# Nanobody variants against an L7Ae-family protein

A protein surface that mixes charged side chains with tryptophan, proline and glycine poses a chemical problem. Covering its nonpolar parts releases water favorably, but covering a charge is costly unless the binder supplies a partner for it. Here a 118-residue nanobody faces such a site on a ribosomal protein L7Ae/L30e/S12e/Gadd45 domain-containing protein from Eubacteriales.

Target sequence: MDRETKLRGLMGLCVRARQATFGEDGCLKSIRGGGCAVLLLDSGASKATQDKYRGVCDNAGVQMALLPWGLLQDATGRSGVAMAVAPGGLAEQIRQNLPVEGKEEHGQQMKSENHGGGASVE

Starting nanobody: EVQLVESGGGLVQPGGSLTLSCAASGFTISSYNIAWYRQAPGKKRELVAGVSTRGYTHYMDSVKGRFTISRDNAKNSVYLQMNSLRAEDTAVYYCAAMDVLTLDVDYWGQGTLVTVSS

Predicted structure:
Amino acid sequence: MDRETKLRGLMGLCVRARQATFGEDGCLKSIRGGGCAVLLLDSGASKATQDKYRGVCDNAGVQMALLPWGLLQDATGRSGVAMAVAPGGLAEQIRQNLPVEGKEEHGQQMKSENHGGGASVE
Amino acid sequence: EVQLVESGGGLVQPGGSLTLSCAASGFTISSYNIAWYRQAPGKKRELVAGVSTRGYTHYMDSVKGRFTISRDNAKNSVYLQMNSLRAEDTAVYYCAAMDVLTLDVDYWGQGTLVTVSS
């Protein structure tokens, strides 16, 4: 199973089913107003943008997930960095296919993990 | 055996250009997002540029317009074209293969040194 491919399809369905909100103002309103079950954000967004959405999502009890570069744009055809997904079946399917967010410290990438470079185990 | 091997580093004057290459062996890059990181002495490793499996690119602010990342899946290679180099670009540059969803680096290269000096 290819979770990236499934997520891409689900995000496209959200757009066609009008379950997606785009644009900073729209996304923030949706999060604060209870219309957002999950916020999807391109990981290339600036730190300031990520911090803003994380703060608003935490305050509203809304799940935020970072997506790899370009996945949101590829899936939706939109150039924005954020998509708020309305509550419902599609949002639940998206959640089931997201990586586990609770492991945030994995982003502390230790150079010591790979200080030898080039060498790896199959 | 899985390897990422960087090449193309060297000494260059400010305003000059270099092209870095990253060749993968033991796996295909087609399933990975590929990034270039750099680390200057005494500093943390930082993301410089990335390219997704579908060709979407990302650049840190200080290199936008000067650096261009590209991938060639047929040659199992990724490139970083560095133009208008500055002293602050001096660092060891590392190629990294990243999981498409978790954003974790699965494989690191050993690095290639770029020195920008008069």
């Amino acid at each position: 199973m290819d979770r990236e491919t499934k997520l891409r399809g689900l995000m496209g369905l959200c757009v066609r089913a009008r379950q997606a909100t785009f644009g900073e103002d729209g996304c923030l309103k949706s999060i604060r107003g209870g219309g957002c079950a999950v916020l999807l954000l391109d990981s290339g967004a600036s730190k300031a943008t990520q911090d803003k959405y994380r703060g608003v999502c935490d305050n509203a009890g809304v799940q935020m997930a970072l997506l790899p570069w370009g996945l949101l744009q590829d899936a939706t055809g939109r150039s924005g960095v954020a998509m708020a997904v309305a509550p419902g079946g599609l949002a639940e399917q998206i959640r089931q296919n997201l990586p586990v967010e609770g492991k945030e410290e994995h982003g502390q990438q230790m150079k010591s993990e790979n200080h030898g470079g080039g060498a790896s185990v199959e | 055996e899985v390897q990422l091997v960087e090449s193309g580093g060297g000494l260059v004057q400010p305003g000059g250009s270099l092209t870095l290459s990253c060749a993968a062996s033991g796996f295909t890059i087609s399933s990975y997002n590929i990034a270039w990181y750099r680390q200057a002495p005494g500093k943390k490793r930082e993301l410089v540029a990335g390219v997704s499996t579908r060709g979407y690119t990302h650049y840190m602010d200080s290199v936008k317009g000067r650096f261009t990342i590209s991938r060639d899946n047929a040659k199992n290679s990724v490139y970083l074209q560095m133009n208008s180099l500055r002293a602050e670009d001096t660092a060891v540059y590392y190629c990294a293969a990243m999981d498409v969803l978790t954003l974790d680096v699965d494989y690191w290269g050993q690095g290639t040194l770029v020195t920008v000096s008069s």

All structures and binding effects here are computed rather than measured, and they could be mistaken. Numbering runs sequentially along each chain and follows no antibody scheme. Every change is in the binder, whose three variable loops are CDR1, CDR2 and CDR3. Each trial builds on the running best, initially the starting nanobody.

## Trial 1: lysine in place of Tyr56

The predicted verdict on Lys56 is a large loss of binding. Tyr56, in CDR2, lies against the target's Gly70, Gln73 and Asp74, whereas the lysine variant cannot be placed reliably. Lysine might pair with the aspartate, but a flexible chain probably cannot replace a broad ring resting on this surface. Tyrosine stays.

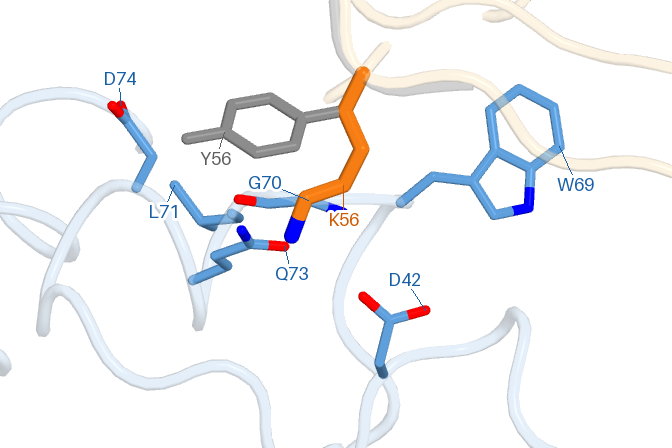
Lysine in place of Tyr56 is overlaid on the earlier pose, with the old side chain gray, the new one orange, and target residues including Gly70, Gln73 and Asp74 blue. Only one of the repeated predictions is pictured each time, with dashes for its possible hydrogen bonds; a bond that most other predictions lack is treated as absent in the text.

## Trial 2: glutamine in place of Leu103

Computed against the running best, Gln103 is about flat for binding. Leu103, in CDR3, rests on the target's Pro68. Glutamine keeps that contact and adds packing and a hydrogen bond with the target's Trp69.

As the pose shifts, the binder's Ser52 and Thr53 gain hydrogen bonds to target Asp74. However, that aspartate loses its salt bridge with binder Arg54 and its packing with Tyr56, and framework Leu47 leaves Trp69. The gains and losses appear to cancel, and leucine stays.

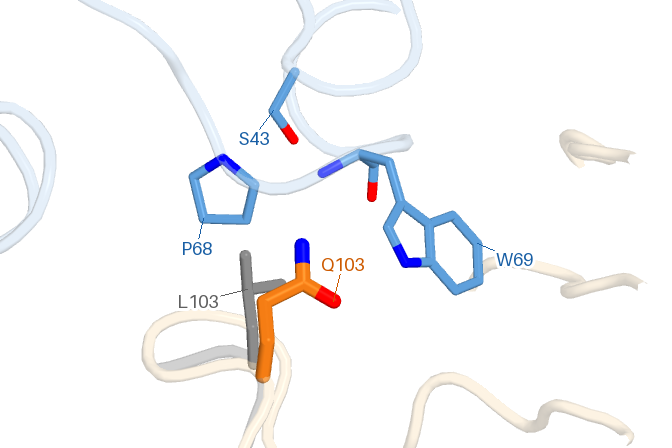
Glutamine in place of Leu103 appears near target Ser43, Pro68 and Trp69, with the old binder overlaid on the new pose.

## Trial 3: glutamate in place of Asp104

The expected consequence of Glu104 is roughly preserved binding. Asp104, in CDR3, has no stable target contact. Glutamate carries the same charge one carbon farther and, in a shifted pose, only grazes the target's own Glu104 and Gly107. The extra reach seems to add little, so aspartate remains.

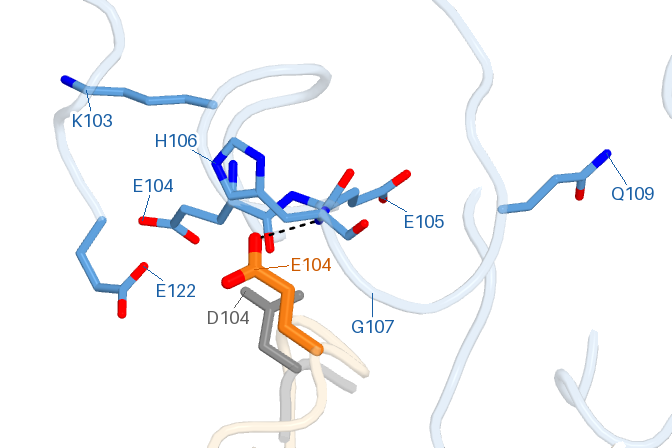
Glutamate in place of binder Asp104 is shown with target residues including Lys103, Glu104 and Gly107.

## Trial 4: tryptophan in place of Gly50, methionine in place of His58

Predicted affinity with Trp50 and Met58 is severely compromised. In CDR2, Gly50 just reaches the target's Trp69, while His58 sits against its Gly44 and Trp69. The variant has no dependable pose. Tryptophan may crowd this space, or methionine may fit less well than a flat ring. Neither is kept.

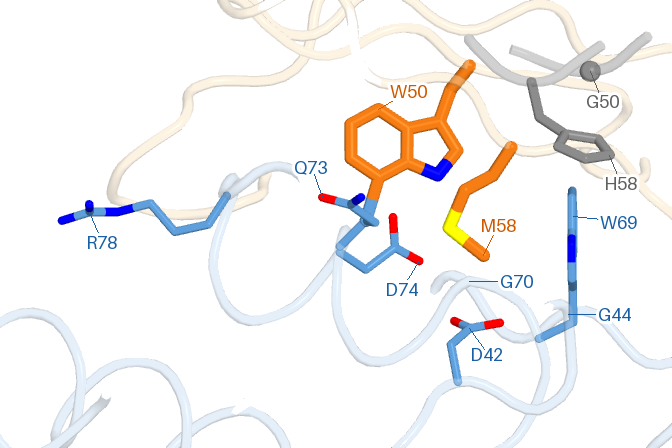
Tryptophan in place of Gly50 and methionine in place of His58 appear near target Gly44 and Trp69.

## Trial 5: asparagine in place of Leu101

For Asn101, the computed verdict is a large loss. Leu101, in CDR3, leans on the target's Arg3 and Glu4, and without it the binder's placement is uncertain. Charged residues have hydrocarbon stems, which leucine probably covers better than a small polar amide can. Leucine stays.

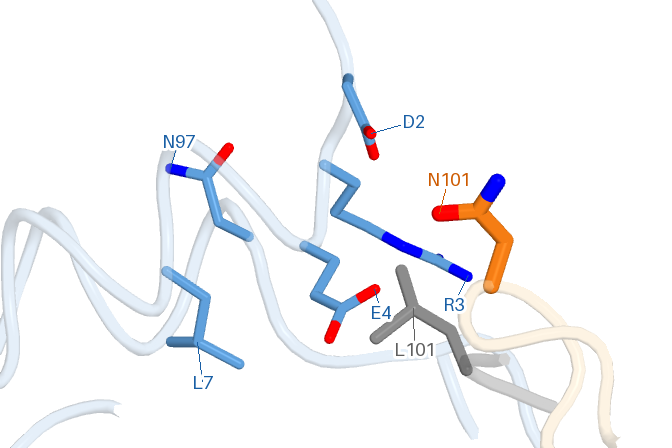
Asparagine in place of Leu101 is shown with target Arg3, Glu4 and Leu7.

## Trial 6: isoleucine in place of Gly50, lysine in place of Asp104

Against the running best, Ile50 with Lys104 computes as strongly negative for binding. The original glycine skims the target's Trp69, and the aspartate has no lasting partner. No reliable complex emerges to show whether the branched bulk or the reversed charge is responsible. Both changes are dropped.

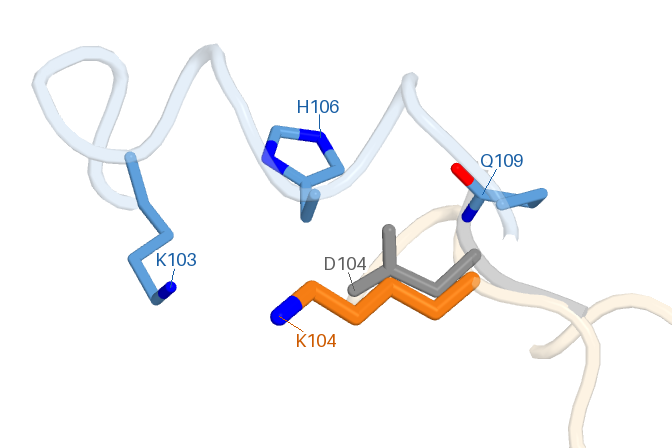
Lysine in place of Asp104 is overlaid on the earlier pose near target Lys103, His106 and Gln109.

## Trial 7: lysine in place of Arg54

The predicted consequence of Lys54 is greatly weakened binding. Arg54, in CDR2, presses against the target's Asp74 and forms a salt bridge with it, despite the nearby positive charge of target Arg8. Lysine keeps the charge but yields no convincing pose. This suggests that arginine's reach or its flat, multiply hydrogen-bonding guanidinium group matters. Arginine stays.

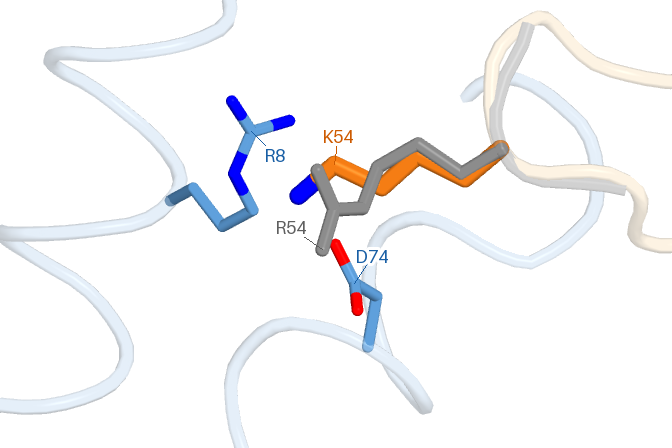
Lysine in place of Arg54 is overlaid on the earlier pose beside target Arg8 and Asp74.

## Trial 8: leucine in place of Thr102, glutamine in place of Tyr107

The modelled verdict on Leu102 with Gln107 is a heavy loss. In CDR3, Thr102 brushes the target's Pro99, and Tyr107 makes no consistent contact. The variant cannot be positioned with confidence, and these sparse contacts do not explain why. Neither change is kept.

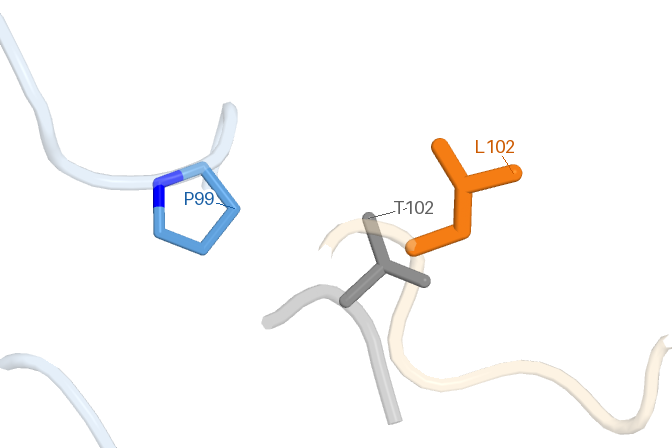
Leucine in place of Thr102 is overlaid on the earlier pose beside target Pro99.

## Trial 9: methionine in place of Ile34, leucine in place of Met98

Computed against the running best, Met34 with Leu98 is positive for binding. The pose shifts, but position 34 in CDR1 still grazes the target's Trp69, and position 98 in CDR3 still lies against it. Leucine is less flexible than methionine and may settle on the indole ring at lower cost, although either change could supply the gain. Both enter the running best.

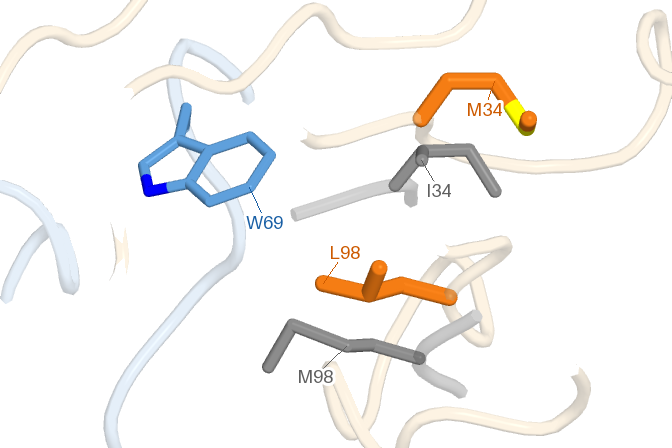
Methionine in place of Ile34 and leucine in place of Met98 are shown with target Trp69.

## Trial 10: arginine in place of Tyr56

Expected affinity with Arg56 is badly compromised. Tyrosine covers the target's Gly70, Gln73 and Asp74, and arginine offers no trustworthy arrangement in exchange. Together with the lysine result, this suggests that a neutral aromatic ring suits the position better than a positive charge, even beside an aspartate. Tyrosine remains.

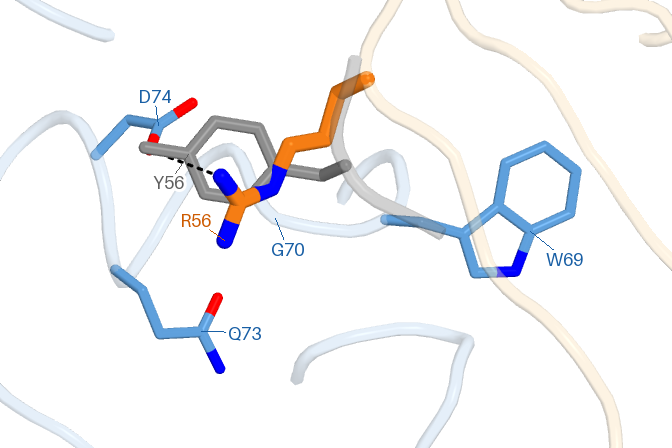
Arginine in place of Tyr56 appears with target Trp69, Gly70, Gln73 and Asp74.

## Trial 11: asparagine in place of His58, leucine in place of Val100

The predicted verdict on Asn58 with Leu100 is a large loss. His58 meets the target's Gly44 and Trp69, and Val100 in CDR3 meets its Glu4. The variant's contacts are uncertain. Asparagine can mimic some of histidine's hydrogen bonding but lacks its ring, and leucine needs more room than valine. Either could hurt, and both are discarded.

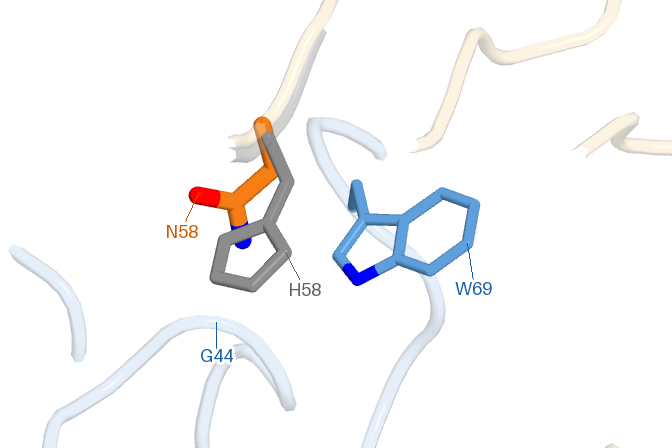
Asparagine in place of His58 is overlaid on the earlier pose near target Gly44 and Trp69.

## Trial 12: lysine in place of His58, isoleucine in place of Leu101

Relative to the running best, Lys58 with Ile101 computes as strongly negative. Leu101 by now touches the target's Pro68 as well as Arg3 and Glu4, while His58 still adjoins target Gly44 and Trp69. The variant has no settled placement. Isoleucine branches closer to the backbone and may fit differently, but losing the histidine ring could equally be responsible. Neither is kept.

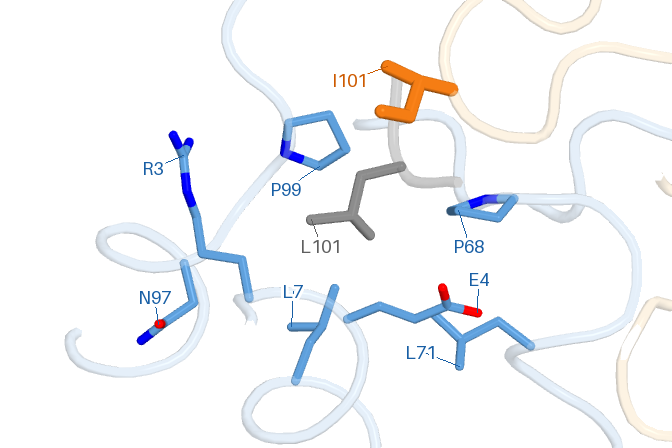
Isoleucine in place of Leu101 is shown among target Arg3, Glu4, Pro68 and Pro99.

## Trial 13: aspartate in place of Ser52, threonine in place of Asp104

The modelled consequence of Asp52 with Thr104 is much weaker binding. Ser52, in CDR2, lightly touches the target's Trp69, and Asp104 has no regular contact. A new carboxylate at the interface may be costly to strip of water, but with two changes and no reliable pose, that is conjecture. The running best stands.

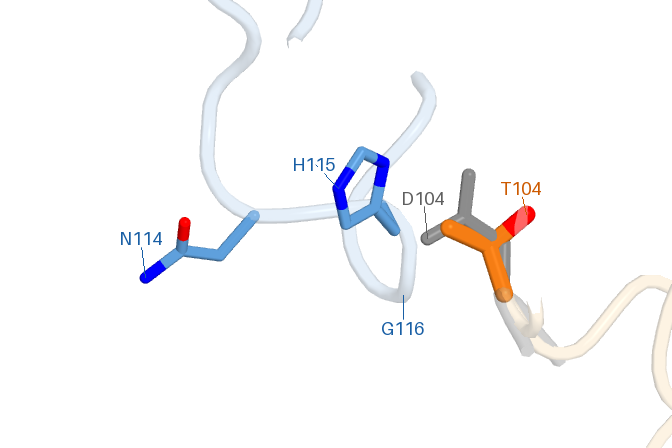
Threonine in place of Asp104 is overlaid on the earlier pose near target Asn114, His115 and Gly116.

## Trial 14: asparagine in place of Asp106

Predicted affinity with Asn106 is improved. Neither residue at this CDR3 position holds a steady target contact, so direct interactions do not explain the gain. The pose shifts, and removing a negative charge with little change in shape may alter the loop's conformation or its longer-range electrostatics. Asn106 joins the running best.

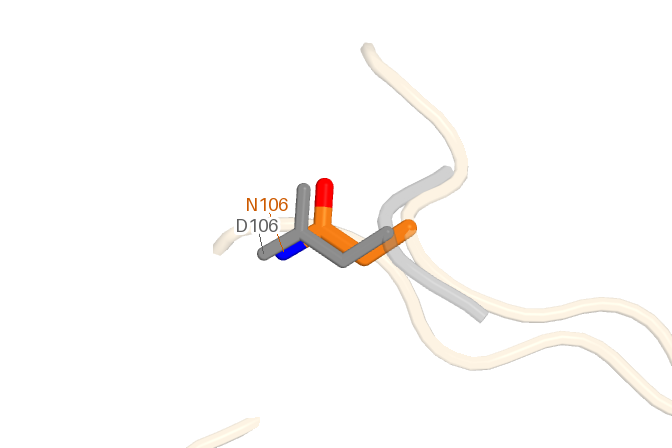
Asparagine in place of Asp106 is shown with no target residue close enough to draw.

## Trial 15: lysine in place of Thr53, histidine in place of Val100

For Lys53 with His100, the computed verdict is a large loss. Thr53, in CDR2, skims the target's Glu4, whereas lysine brings a positive charge near its Arg8. Val100 rests on target Glu4, whereas histidine only brushes Pro68.

In the shifted pose, binder Asn33 hydrogen-bonds to the backbone of target Trp69, Ser52 to target Asp74, and Arg54 to that aspartate's backbone. But Asp74 loses its salt bridge with Arg54 and the hydrogen bond that Tyr56 makes in the running best, and binder Leu47 parts from Trp69. Repulsion and lost contacts plausibly outweigh the new bonds. Both changes are dropped.

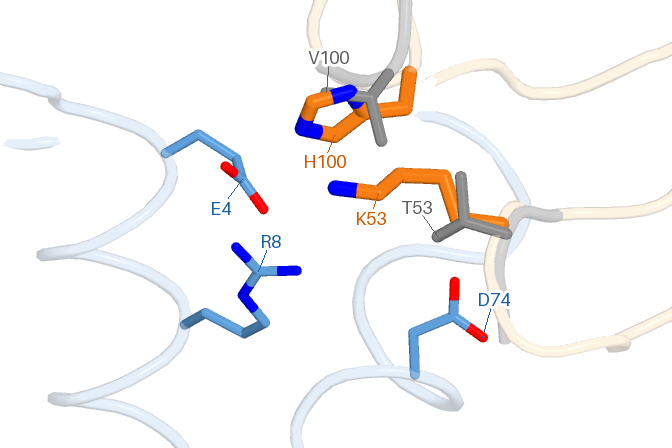
Lysine in place of Thr53 and histidine in place of Val100 appear near target Glu4, Arg8 and Asp74, with the old binder overlaid on the new pose.

## Trial 16: phenylalanine in place of Ile29, alanine in place of Asn33

Computed against the running best, Phe29 with Ala33 is positive for binding. Both lie in CDR1. Position 29 has no stable target contact before or after. Asn33 grazes the target's Pro68 and Trp69, and alanine grazes only Trp69.

The binder adopts a different pose. Phenylalanine might reshape the loop, or alanine might clear a polar group from beside the indole, but the contacts do not settle the cause. Both changes are carried forward.

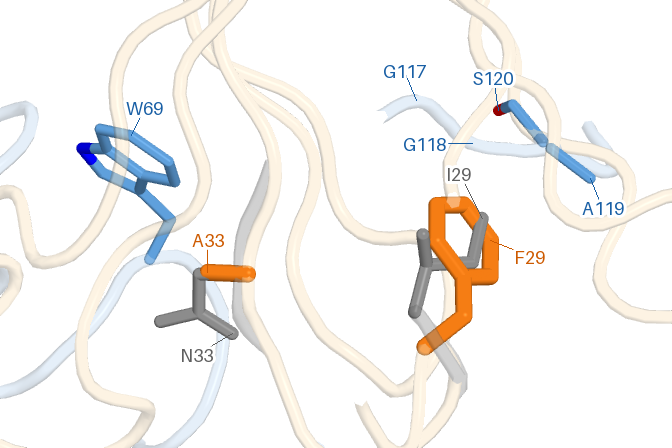
Phenylalanine in place of Ile29 and alanine in place of Asn33 appear with target Trp69 and Gly117 to Ser120, with the old binder overlaid on the new pose.

## Trial 17: lysine in place of His58, glycine in place of Leu103

The expected consequence of Lys58 with Gly103 is greatly weakened binding. His58 contacts the target's Gly44 and Trp69, and Leu103 now covers its Pro68 and Trp69. The variant lacks a credible pose, perhaps because the tryptophan loses two packing partners at once. Glycine may also loosen CDR3. Neither change is kept.

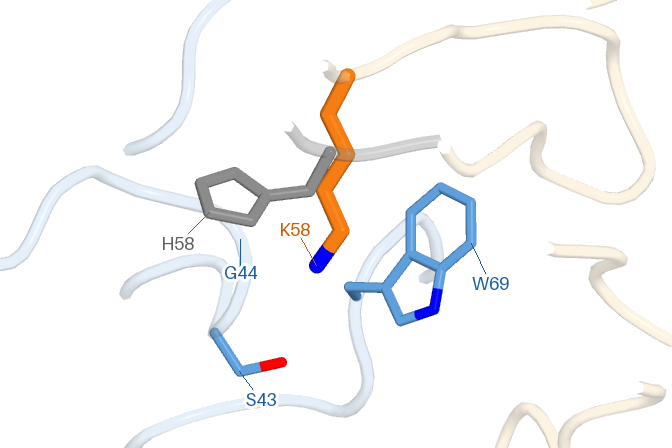
Lysine in place of His58 is shown with target Ser43, Gly44 and Trp69.

## Trial 18: lysine in place of His58, asparagine in place of Leu103

Modelled affinity with Lys58 and Asn103 is severely compromised. The same contacts around target Trp69 are at stake, and placement is again uncertain. Lys58 is the common suspect, especially since another amide, glutamine, is tolerated at 103 in the starting design. Still, lysine is never tested alone here. The running best stands.

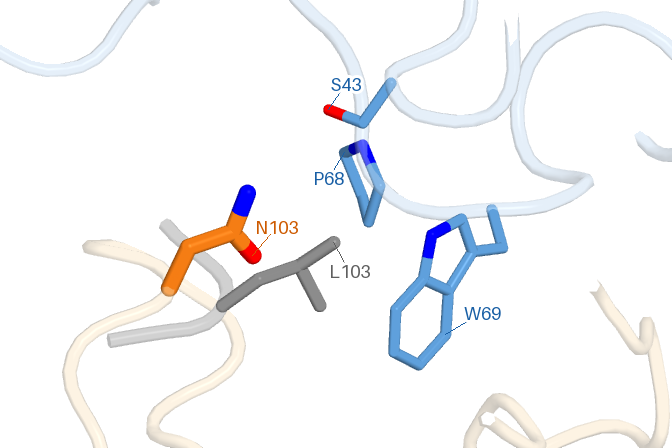
Asparagine in place of Leu103 is overlaid on the earlier pose near target Ser43, Pro68 and Trp69.

## Trial 19: phenylalanine in place of Leu98, glycine in place of Asp104

The predicted verdict on Phe98 with Gly104 is a large loss. Leu98 lies against the target's Trp69, Asp104 has no fixed partner, and the variant gives no dependable complex. A rigid ring may not fit where leucine and methionine do, or glycine may make the loop too mobile. Both are discarded.

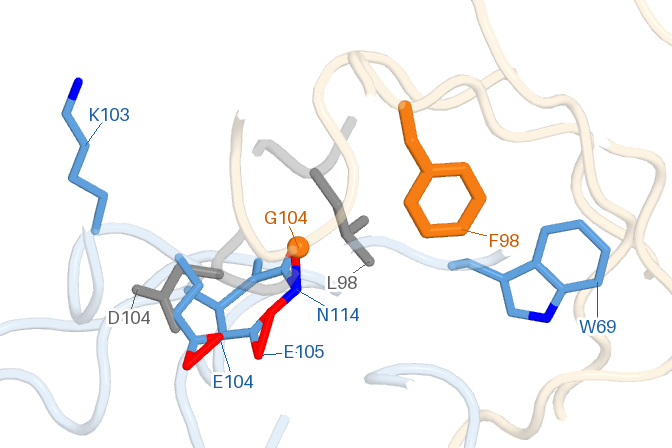
Phenylalanine in place of Leu98 and glycine in place of Asp104 appear with target Trp69, Lys103 and Glu104.

## The overall best design

The best design comes from trial 16 and carries Phe29, Ala33, Met34, Leu98 and Asn106. It is predicted to bind far better than the start, and its interface is modelled with confidence.

Final sequence: EVQLVESGGGLVQPGGSLTLSCAASGFTFSSYAMAWYRQAPGKKRELVAGVSTRGYTHYMDSVKGRFTISRDNAKNSVYLQMNSLRAEDTAVYYCAALDVLTLDVNYWGQGTLVTVSS

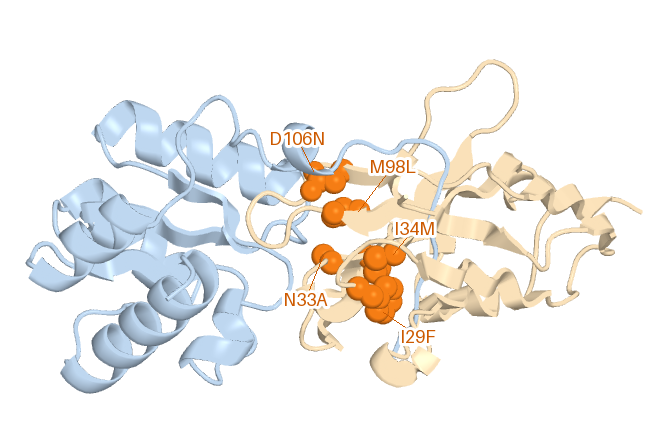
The whole final complex shows the target in pale blue, the binder in pale orange, and side chains that differ from the start as orange spheres.

## What this target wants from a binder

The predictions favor surrounding the target's Trp69 with moderately sized, mostly nonpolar side chains: the binder's Leu47, Leu98 and Leu103, plus the ring of His58. At the target's Asp74, they favor Arg54 for its salt bridge and Tyr56 for its ring and hydrogen bond. In CDR3, they favor hydrophobic Leu101, which spans target Arg3, Glu4, Pro68 and Pro99, with binder Thr102 also resting on Pro99.

They disfavor a positive charge at binder position 56, lysine at 54 and asparagine at 101. Paired changes also warn, less decisively, against replacing His58, adding bulk at 50, or placing another positive charge near target Arg8. Overall, the predictions favor preserving the chemistry of the central contacts while adjusting the residues around them in CDR1 and CDR3.